# Mutations in an antibody Fv against a DUF7455 domain-containing protein

The binder, an antibody Fv, covers a varied surface on a DUF7455 domain-containing protein from Cellulomonadaceae. It takes in a cysteine-containing loop with an arginine, a helical stretch bearing histidines and a lysine, and strands with hydrophobic side chains.

Target sequence: MTALTLDTLAPELTRQDRCDRCGAQAFVKATIPTADGMELLFCGHHFRAHELKLVAAGATIQDERHRIDEQAAERV

Starting binder: VH: QVQLVQSGAEVKKPGASVKVSCKASGYTFTDIMIHWVRQAPGQGLEWMGYINARYDATKYNEKFKGKATMTSDTSASTAYMELSSLRSDDTAVYYCARPLDYDADGLAYWGQGTTVTVSS VL: DIVMTQSPSTLSASVGDRVTITCKASQSVGIELAWYQQKPGKAPKLLISDASTLQSGVPSRFSGSGSGTEFTLTISSLQPDDFATYFCQQHLGLPRTFGQGTKLEIK

The predicted pose of the binder on its target:
């Protein structure tokens, strides 16, 4: 039995999770370091467009973009 | 030319509701989210939320959950915001706005504003 | 919520003056800050996004600077058209939040 870490127990993003900038499927969650733990969702495109600004603001990143590639490989 | 044109001023009594419209033109309505911002008389600006018409997805400022309902009609390229159970402190100018483009974060295009007056 | 605080609340100045308006965030917003100009009875007009990026059609006498928690809007040589109320707004987190405004008045 493979042991689960705290990170792997976090809910994975699904097709219901939508990019806050465009509404496409989200593959990245950025958590803003506020008292409320504010969460923003991004598609691959908008994460790349905003990444440096998010890092500069101290965001914590849950990056699931590898699932784009896995989905593409599974369609063969 | 991008344009956001809002419905006209409204005068309401407490307890009523109002639906403000924001008709978009000059771009593909489903490409860019519409934000709603209010300004009470002599006050600053408050962000109320946004709607993505492509997915009918909304995000509300928690302060306005239960007060505001944002919807859209993509066939009419129009966003709506309904305010329910109006009180005198809902008196404000309500703006719709959108960012410059797909990647921008500042609100570059604004409607002219809709004045909602709630008086007993 | 990220609280945005502007200073001063009211500023009196003359044509040709250099004016500076300050905006402070309750926590770091990186460079995710916009400035707006608003005249009575009109919608806000976006001047600057990303702290320092001047929007198309905005005169070059407007500039923005800062990062993290402190930001400034500067008008290098005040013109009659610049008497208005100015708002900062953070565009990092949700809810988006605005400063309370700075009214720039003719002296």
């Amino acid at each position: 039995m493979t042991a689960l870490t705290l990170d792997t127990l976090a809910p994975e993003l699904t097709r219901q999770d939508r990019c806050d900038r465009c509404g496409a499927q989200a593959f990245v969650k950025a958590t803003i370091p506020t008292a409320d733990g504010m969460e923003l969702l991004f598609c691959g495109h908008h994460f790349r467009a905003h990444e440096l600004k998010l890092v500069a603001a101290g965001a914590t990143i849950q990056d699931e973009r590898h699932r784009i590639d896995e989905q593409a490989a599974e369609r063969v | 030319q991008v344009q956001l044109v809002q419905s006209g001023a409204e005068v309401k009594k407490p307890g009523a509701s109002v639906k403000v419209s924001c008709k978009a033109s000059g771009y593909t309505f489903t490409d860019i989210m519409i934000h709603w911002v209010r300004q009470a008389p002599g006050q600053g600006l408050e962000w109320m939320g946004y709607i993505n018409a492509r997915y009918d997805a909304t995000k509300y400022n928690e302060k306005f959950k239960g007060k505001a309902t944002m919807t859209s009609d993509t066939s009419a390229s129009t966003a709506y915001m309904e305010l329910s159970s109006l009180r005198s402190d809902d008196t404000a100018v309500y703006y719709c706005a959108r960012p410059l483009d797909y990647d921008a974060d500042g609100l570059a295009y604004w409607g002219q504003g809709t004045t909602v007056t709630v008086s007993s | 919520d990220i609280v945005m605080t502007q200073s001063p609340s009211t500023l009196s100045a003359s044509v040709g003056d250099r004016v500076t308006i300050t905006c402070k965030a309750s926590q770091s917003v990186g460079i995710e800050l916009a400035w707006y100009q608003q005249k009575p009875g009109k919608a806000p007009k976006l001047l600057i996004s990303d702290a320092s990026t001047l929007q198309s059609g905005v005169p070059s006498r407007f500039s923005g600077s800062g990062s993290g928690t402190e930001f400034t809007l500067t008008i290098s040589s005040l013109q009659p058209d610049d008497f208005a109320t100015y708002f900062c707004q953070q565009h990092l987190g949700l809810p988006r939040t605005f400063g309370q405004g700075t009214k720039l008045e003719i002296k």

Numbering is sequential along each chain. Binder residues are marked heavy or light, and all others are the target's. Structures and binding changes alike are computed, not measured.

Design 1. The model predicts greatly impaired binding for heavy Asp103Gln with light Asp50Trp. In the starting binder, heavy Asp103 in CDR-H3 hydrogen-bonds to His45, while light Asp50 in CDR-L2 has no consistent partner. The variant cannot be placed reliably, and neither mutation can be blamed alone.

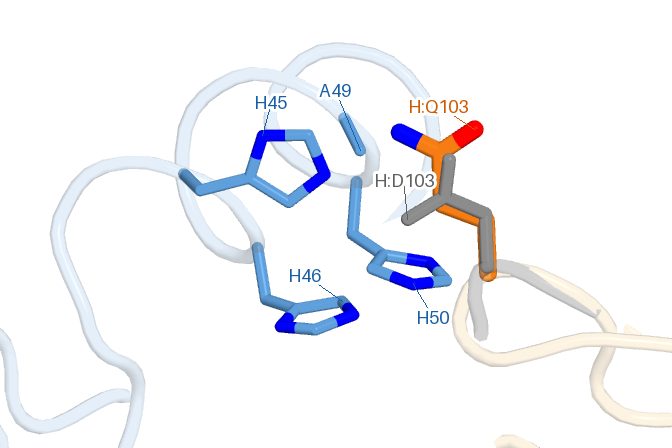
Heavy Asp103Gln is shown near His45 and His46, with the old side chain gray, the new one orange and target residues blue. Throughout, dashed lines are the polar contacts of just the one model drawn; the text goes by what most predictions agree on, which may be fewer bonds.

Design 2. The binder is altered by heavy Asp105Arg and light Leu94Tyr, and its predicted grip loosens. Heavy Asp105 in CDR-H3 forms a salt bridge with Arg21, and light Leu94 in CDR-L3 grazes Asp20, Met38 and Leu40. No dependable pose emerges. Repulsion between the two arginines is plausible, though the tyrosine may contribute.

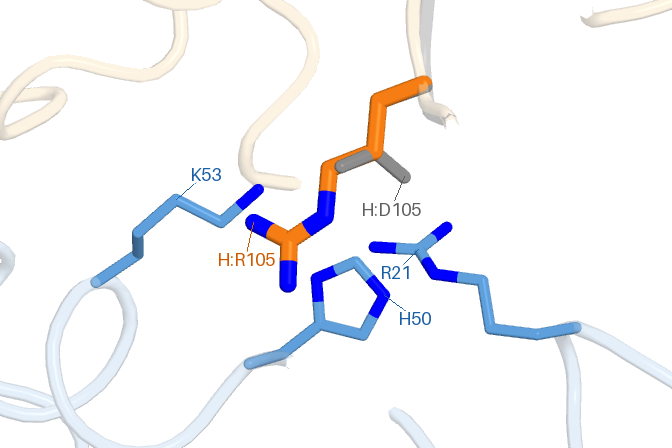
Heavy Asp105Arg is shown with Arg21, His50 and Lys53.

Design 3. The variant with heavy Met33Val and light Leu94Phe gains greatly in predicted affinity and becomes the current lead. Heavy Met33 in CDR-H1 rests against Arg21, whereas valine only brushes Arg21 and Cys22. Light Phe94 replaces leucine's glancing contacts with packing against Asp20 and Arg21. Heavy Tyr50 now meets Arg21 and hydrogen-bonds to the backbone of Asp20 and Cys22, while heavy Tyr55 leaves Arg18 and Gly23. The pair seems to seat the loop better, but their contributions cannot be separated.

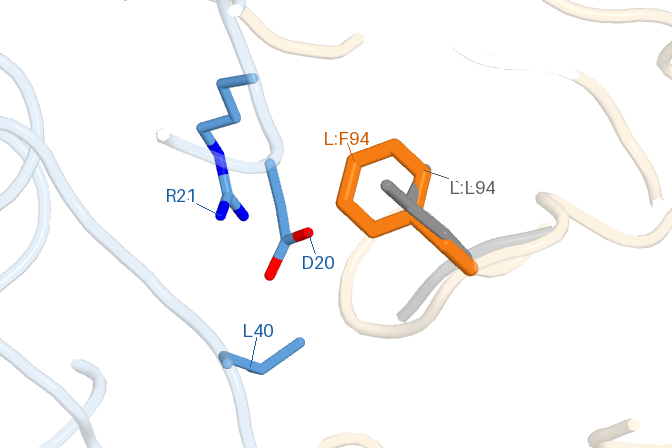
Light Leu94Phe is shown with Asp20, Arg21 and Leu40.

Design 4. Should heavy Val33Ile be made, recognition is expected to deteriorate sharply. Isoleucine presses against Cys22 and heavy Tyr55 regains Gly23, but heavy Tyr50 loses the contacts it has just acquired. One extra carbon may be enough to hold the loop away from that tyrosine.

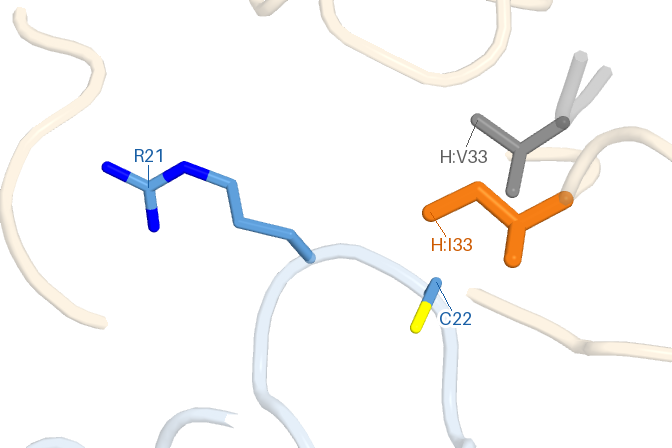
Heavy Val33Ile is shown with Arg21 and Cys22.

Design 5. For light Glu32His with light Leu92Ala, the model gives severely impaired binding. Light Glu32 in CDR-L1 forms salt bridges with Arg21 and Lys53, and light Leu92 in CDR-L3 lies against Ile32, Met38 and Leu40. The variant's placement is uncertain, but it probably sacrifices both charge pairing and hydrophobic packing.

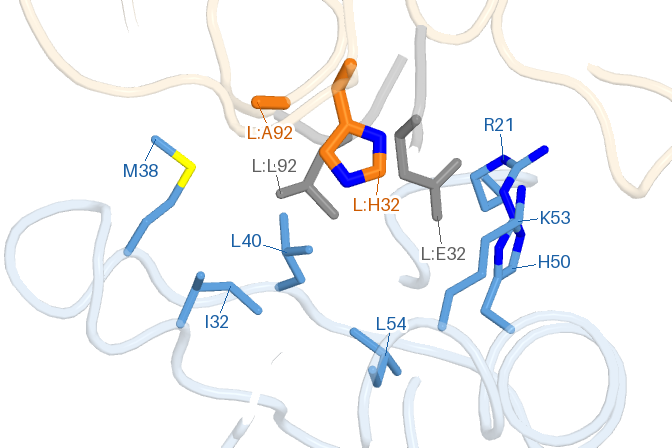
Light Glu32His and Leu92Ala are shown with Arg21, Ile32, Met38, Leu40 and Lys53.

Design 6. Light Glu32Asp leaves the modelled grip about as it was, and is not carried forward. The shorter acid retains the salt bridge with Lys53 but gives up its packing there and its bridge to Arg21. Pairing with the lysine thus appears to be enough.

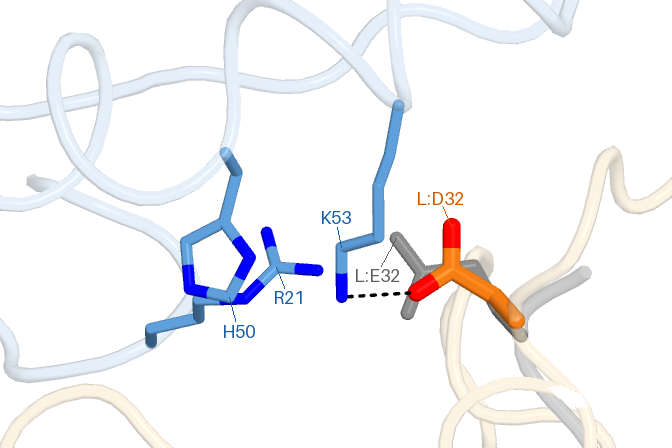
Light Glu32Asp is shown with Arg21, His50 and Lys53.

Design 7. The variant with heavy Tyr50Thr and light Asp50Ser loses much of its predicted affinity. In the current lead, heavy Tyr50 in CDR-H2 lies along the loop, hydrogen-bonding to the backbone of Cys19, Asp20, Cys22 and Gly23, and light Asp50 pairs with Lys53. The model settles on no trustworthy arrangement. Threonine's short reach and serine's lack of charge could each matter.

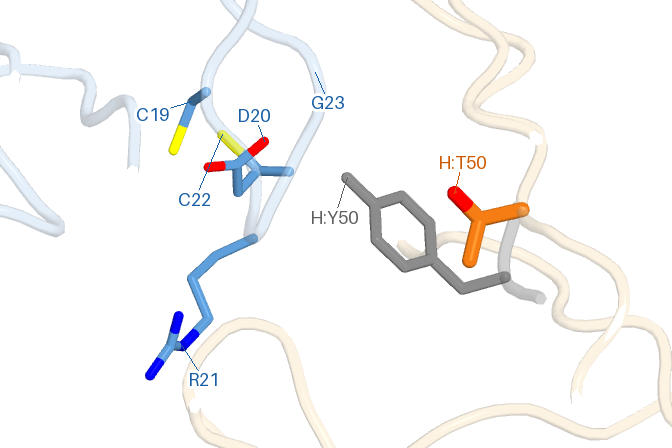
Heavy Tyr50Thr is shown with the loop from Cys19 to Gly23.

Design 8. If light Asp50Trp is made alone, recognition is predicted to deteriorate. Tryptophan lies against His50 and Lys53, but the original salt bridge disappears, and light Glu32 also loses its hold on Lys53. Aromatic packing seems a poor exchange for two acids around a positive charge.

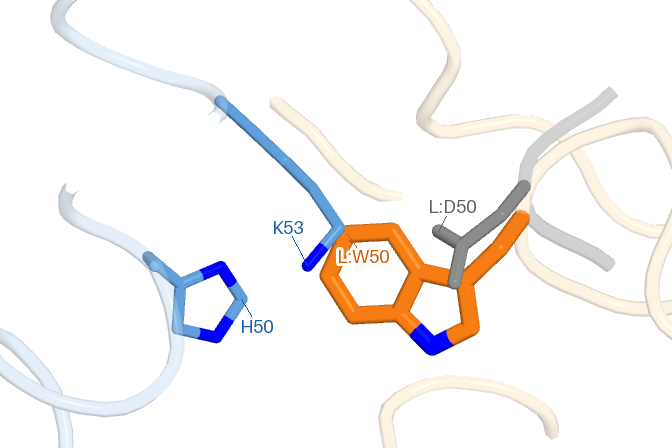
Light Asp50Trp is shown with His50 and Lys53.

Design 9. The model reports strongly impaired binding for light His91Tyr. This CDR-L3 position keeps its backbone hydrogen bond to Arg21, but two others vanish, from heavy Tyr50 to Cys22 and from heavy Asp103 to His50. The larger ring may disturb how the heavy chain sits.

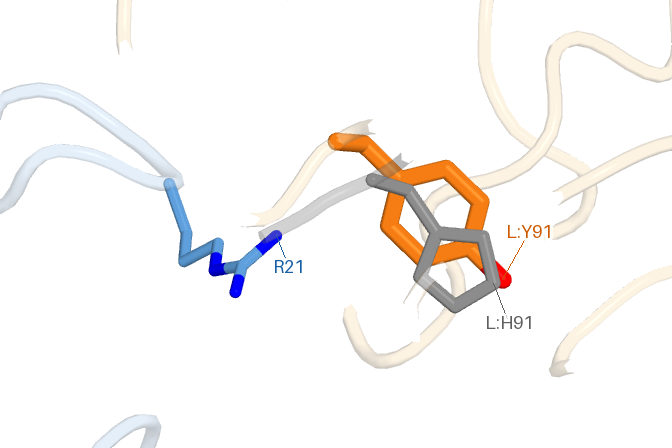
Light His91Tyr is shown with Arg21.

Design 10. The binder is altered by heavy Ala57Val in CDR-H2, and its computed grip loosens. Valine keeps alanine's contact with Gly23 and adds Arg18, while heavy Tyr55 reaches Gly23 and light Phe94 reaches Leu40. However, heavy Tyr50 loses its hydrogen bond to Cys22, so the added bulk may shift the loop unfavorably.

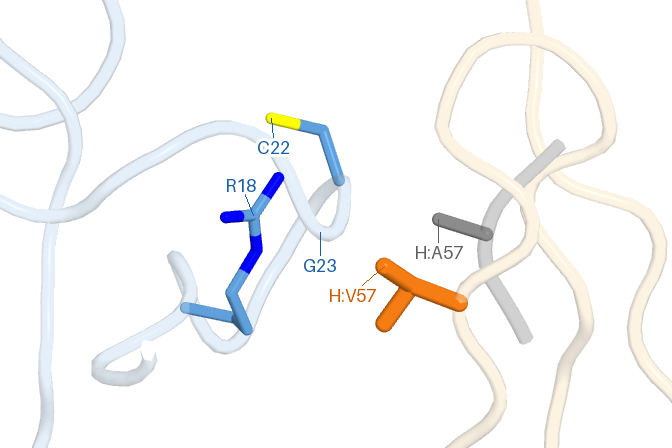
Heavy Ala57Val is shown with Arg18, Cys22 and Gly23.

Design 11. The heavy Asp105Tyr variant suffers a large loss of predicted affinity. Aspartate both lies against Arg21 and balances its charge, which a bulky neutral ring cannot do. No reliable structure shows the new contacts, but this single mutation suggests that the small acid matters.

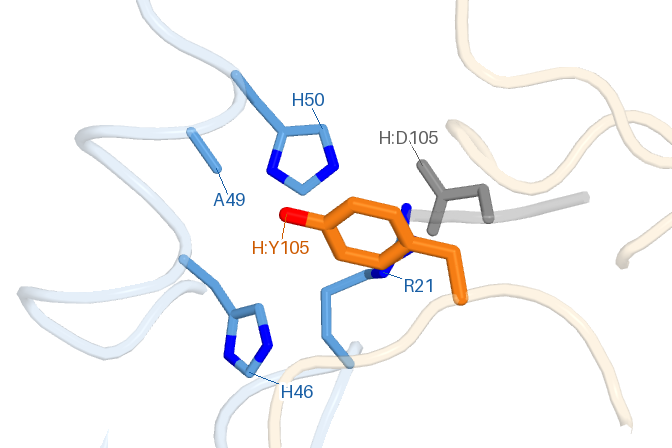
Heavy Asp105Tyr is shown with Arg21, His46, Ala49 and His50.

Design 12. Should light Gly30Leu be made, recognition is expected to improve, and this design becomes the current lead. Glycine in CDR-L1 has no stable contact, whereas leucine reaches Ile32 and Ala57. Heavy Val33 also settles against Cys22. Covering this hydrophobic surface apparently outweighs the contacts lost between heavy Lys59 and Asp20, heavy Asp103 and His50, and light Gln27 and Thr34.

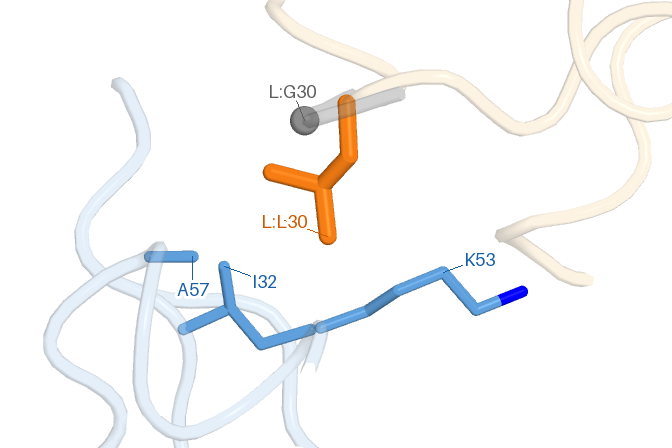
Light Gly30Leu is shown with Ile32, Lys53 and Ala57.

Design 13. The model predicts improved binding for heavy Tyr102Arg with light Ser28Gly, and both join the current lead. In CDR-H3, arginine keeps tyrosine's packing against His45 and backbone hydrogen bond to His46, but sheds its packing against Cys22 and His46. In CDR-L1, serine skims Thr34, and glycine skims Ala35 as well. These contacts do not explain the gain, and neither mutation is tested alone.

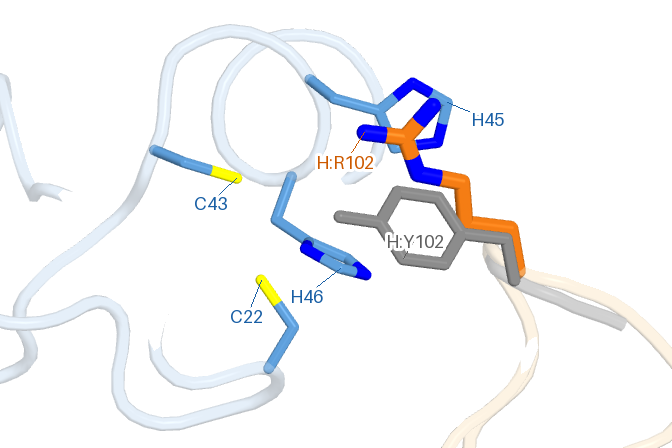
Heavy Tyr102Arg is shown with Cys22, Cys43, His45 and His46.

Design 14. Heavy Tyr50Arg keeps the predicted grip roughly as it was, so the current lead retains tyrosine. Arginine hydrogen-bonds to the backbone of Cys19, Asp20 and Arg21, though no longer to Cys22 or Gly23, and rests against Arg21 and Cys22. Heavy Lys59 gains packing with Asp20, and light Phe94 with Leu40. Either long hydrogen-bond donor seems able to hold the loop.

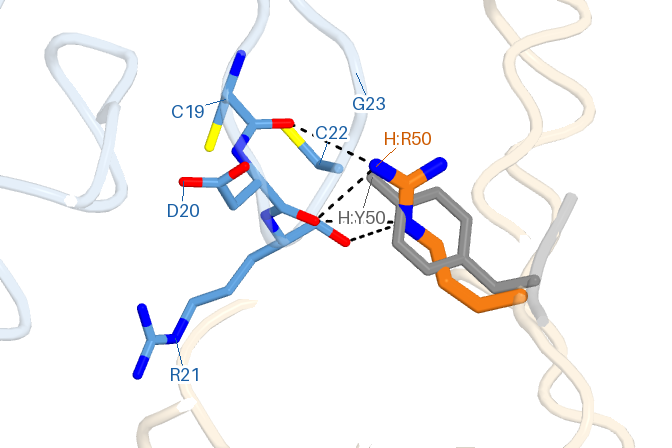
Heavy Tyr50Arg is shown with the loop from Cys19 to Gly23.

Design 15. The light Leu92Val variant loses predicted affinity. Leucine spans Ile32, Met38 and Leu40, whereas valine holds only Met38, and light Gln27 loses its hydrogen bond to the Ala35 backbone. Valine is suitably hydrophobic but probably too short.

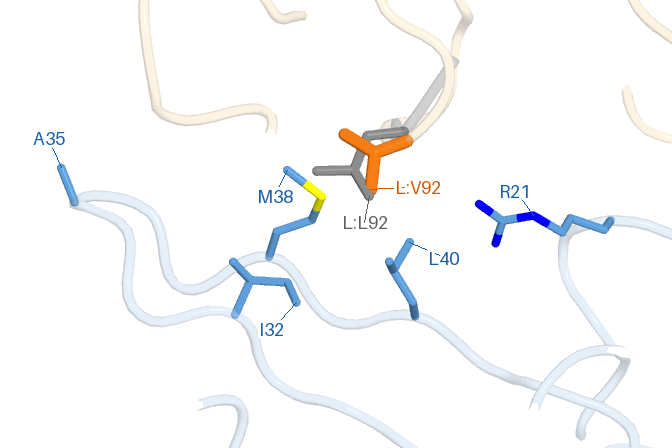
Light Leu92Val is shown with Ile32, Ala35, Met38 and Leu40.

Design 16. If light Glu32Arg and light Leu92His are made, recognition is predicted to deteriorate severely, and no credible pose results. Arginine would bring positive charge to where glutamate pairs with Arg21 and Lys53, and histidine would put a polar ring on leucine's hydrophobic patch. Either could be responsible.

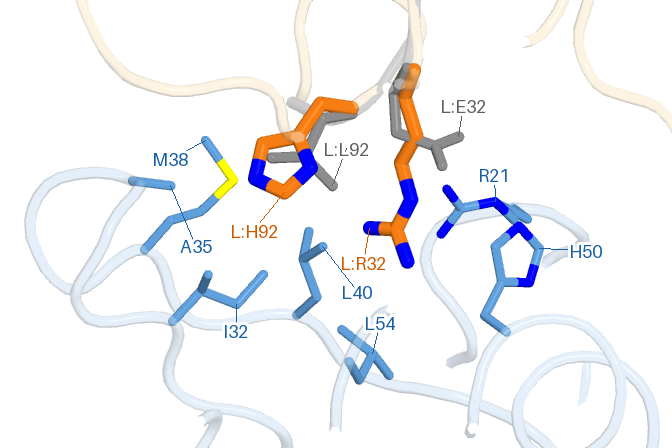
Light Glu32Arg and Leu92His are shown with Arg21, Ile32, Met38 and Leu40.

Design 17. For light Gln27Arg with light Leu92Thr, the model gives impaired binding. Arginine in CDR-L1 keeps glutamine's hydrogen bond to the Ala35 backbone and turns its packing against Asp36 into a salt bridge. Threonine only grazes Arg21 and the patch that leucine covers. Given the valine result, lost packing is the likelier cause, although the two mutations are not separated.

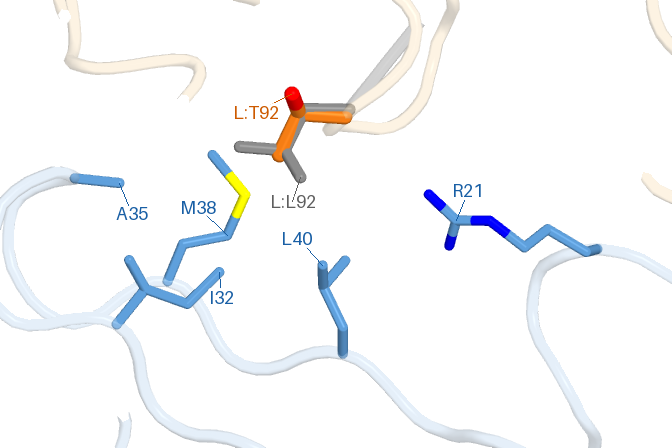
Light Leu92Thr is shown with Arg21, Ile32, Met38 and Leu40.

Design 13 is the best overall, with a confidently modelled interface and far better predicted binding than the start. It carries heavy Met33Val and Tyr102Arg, and light Ser28Gly, Gly30Leu and Leu94Phe.

Final binder: VH: QVQLVQSGAEVKKPGASVKVSCKASGYTFTDIVIHWVRQAPGQGLEWMGYINARYDATKYNEKFKGKATMTSDTSASTAYMELSSLRSDDTAVYYCARPLDRDADGLAYWGQGTTVTVSS VL: DIVMTQSPSTLSASVGDRVTITCKASQGVLIELAWYQQKPGKAPKLLISDASTLQSGVPSRFSGSGSGTEFTLTISSLQPDDFATYFCQQHLGFPRTFGQGTKLEIK

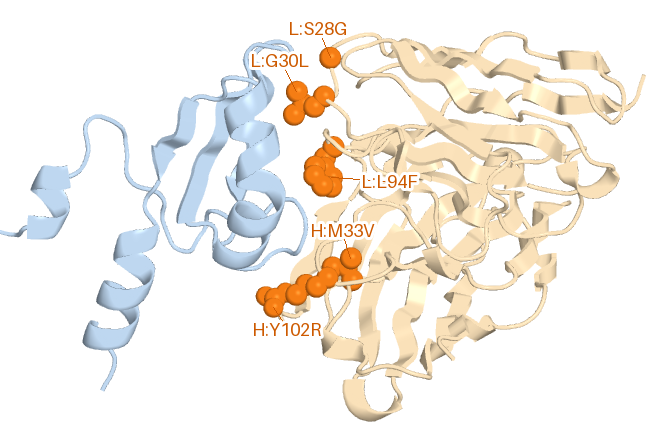
The whole final complex shows the target in pale blue and the binder in pale orange, with side chains that differ from the start as orange spheres.

The predictions favor acids facing the target's positive charges: heavy Asp105 at Arg21, and light Asp50 together with glutamate or aspartate at light position 32 around Lys53. On the hydrophobic surface they favor leucines, with light Leu92 across Ile32, Met38 and Leu40, and light Leu30 against Ile32 and Ala57.

Along the loop from Cys19 to Gly23, they favor a long hydrogen-bond donor, tyrosine or arginine, at heavy position 50, accompanied by the small heavy Val33 and heavy Ala57. Light Phe94, heavy Arg102 and light Gly28 fit this interface, though each is supported only as half of a pair.

The changes to avoid are removing or reversing the acidic charges, shortening light Leu92 or making it polar, and adding bulk at heavy positions 33 and 57 or light position 91. Even a side chain that gains contacts of its own can lower predicted affinity when its neighbors lose theirs.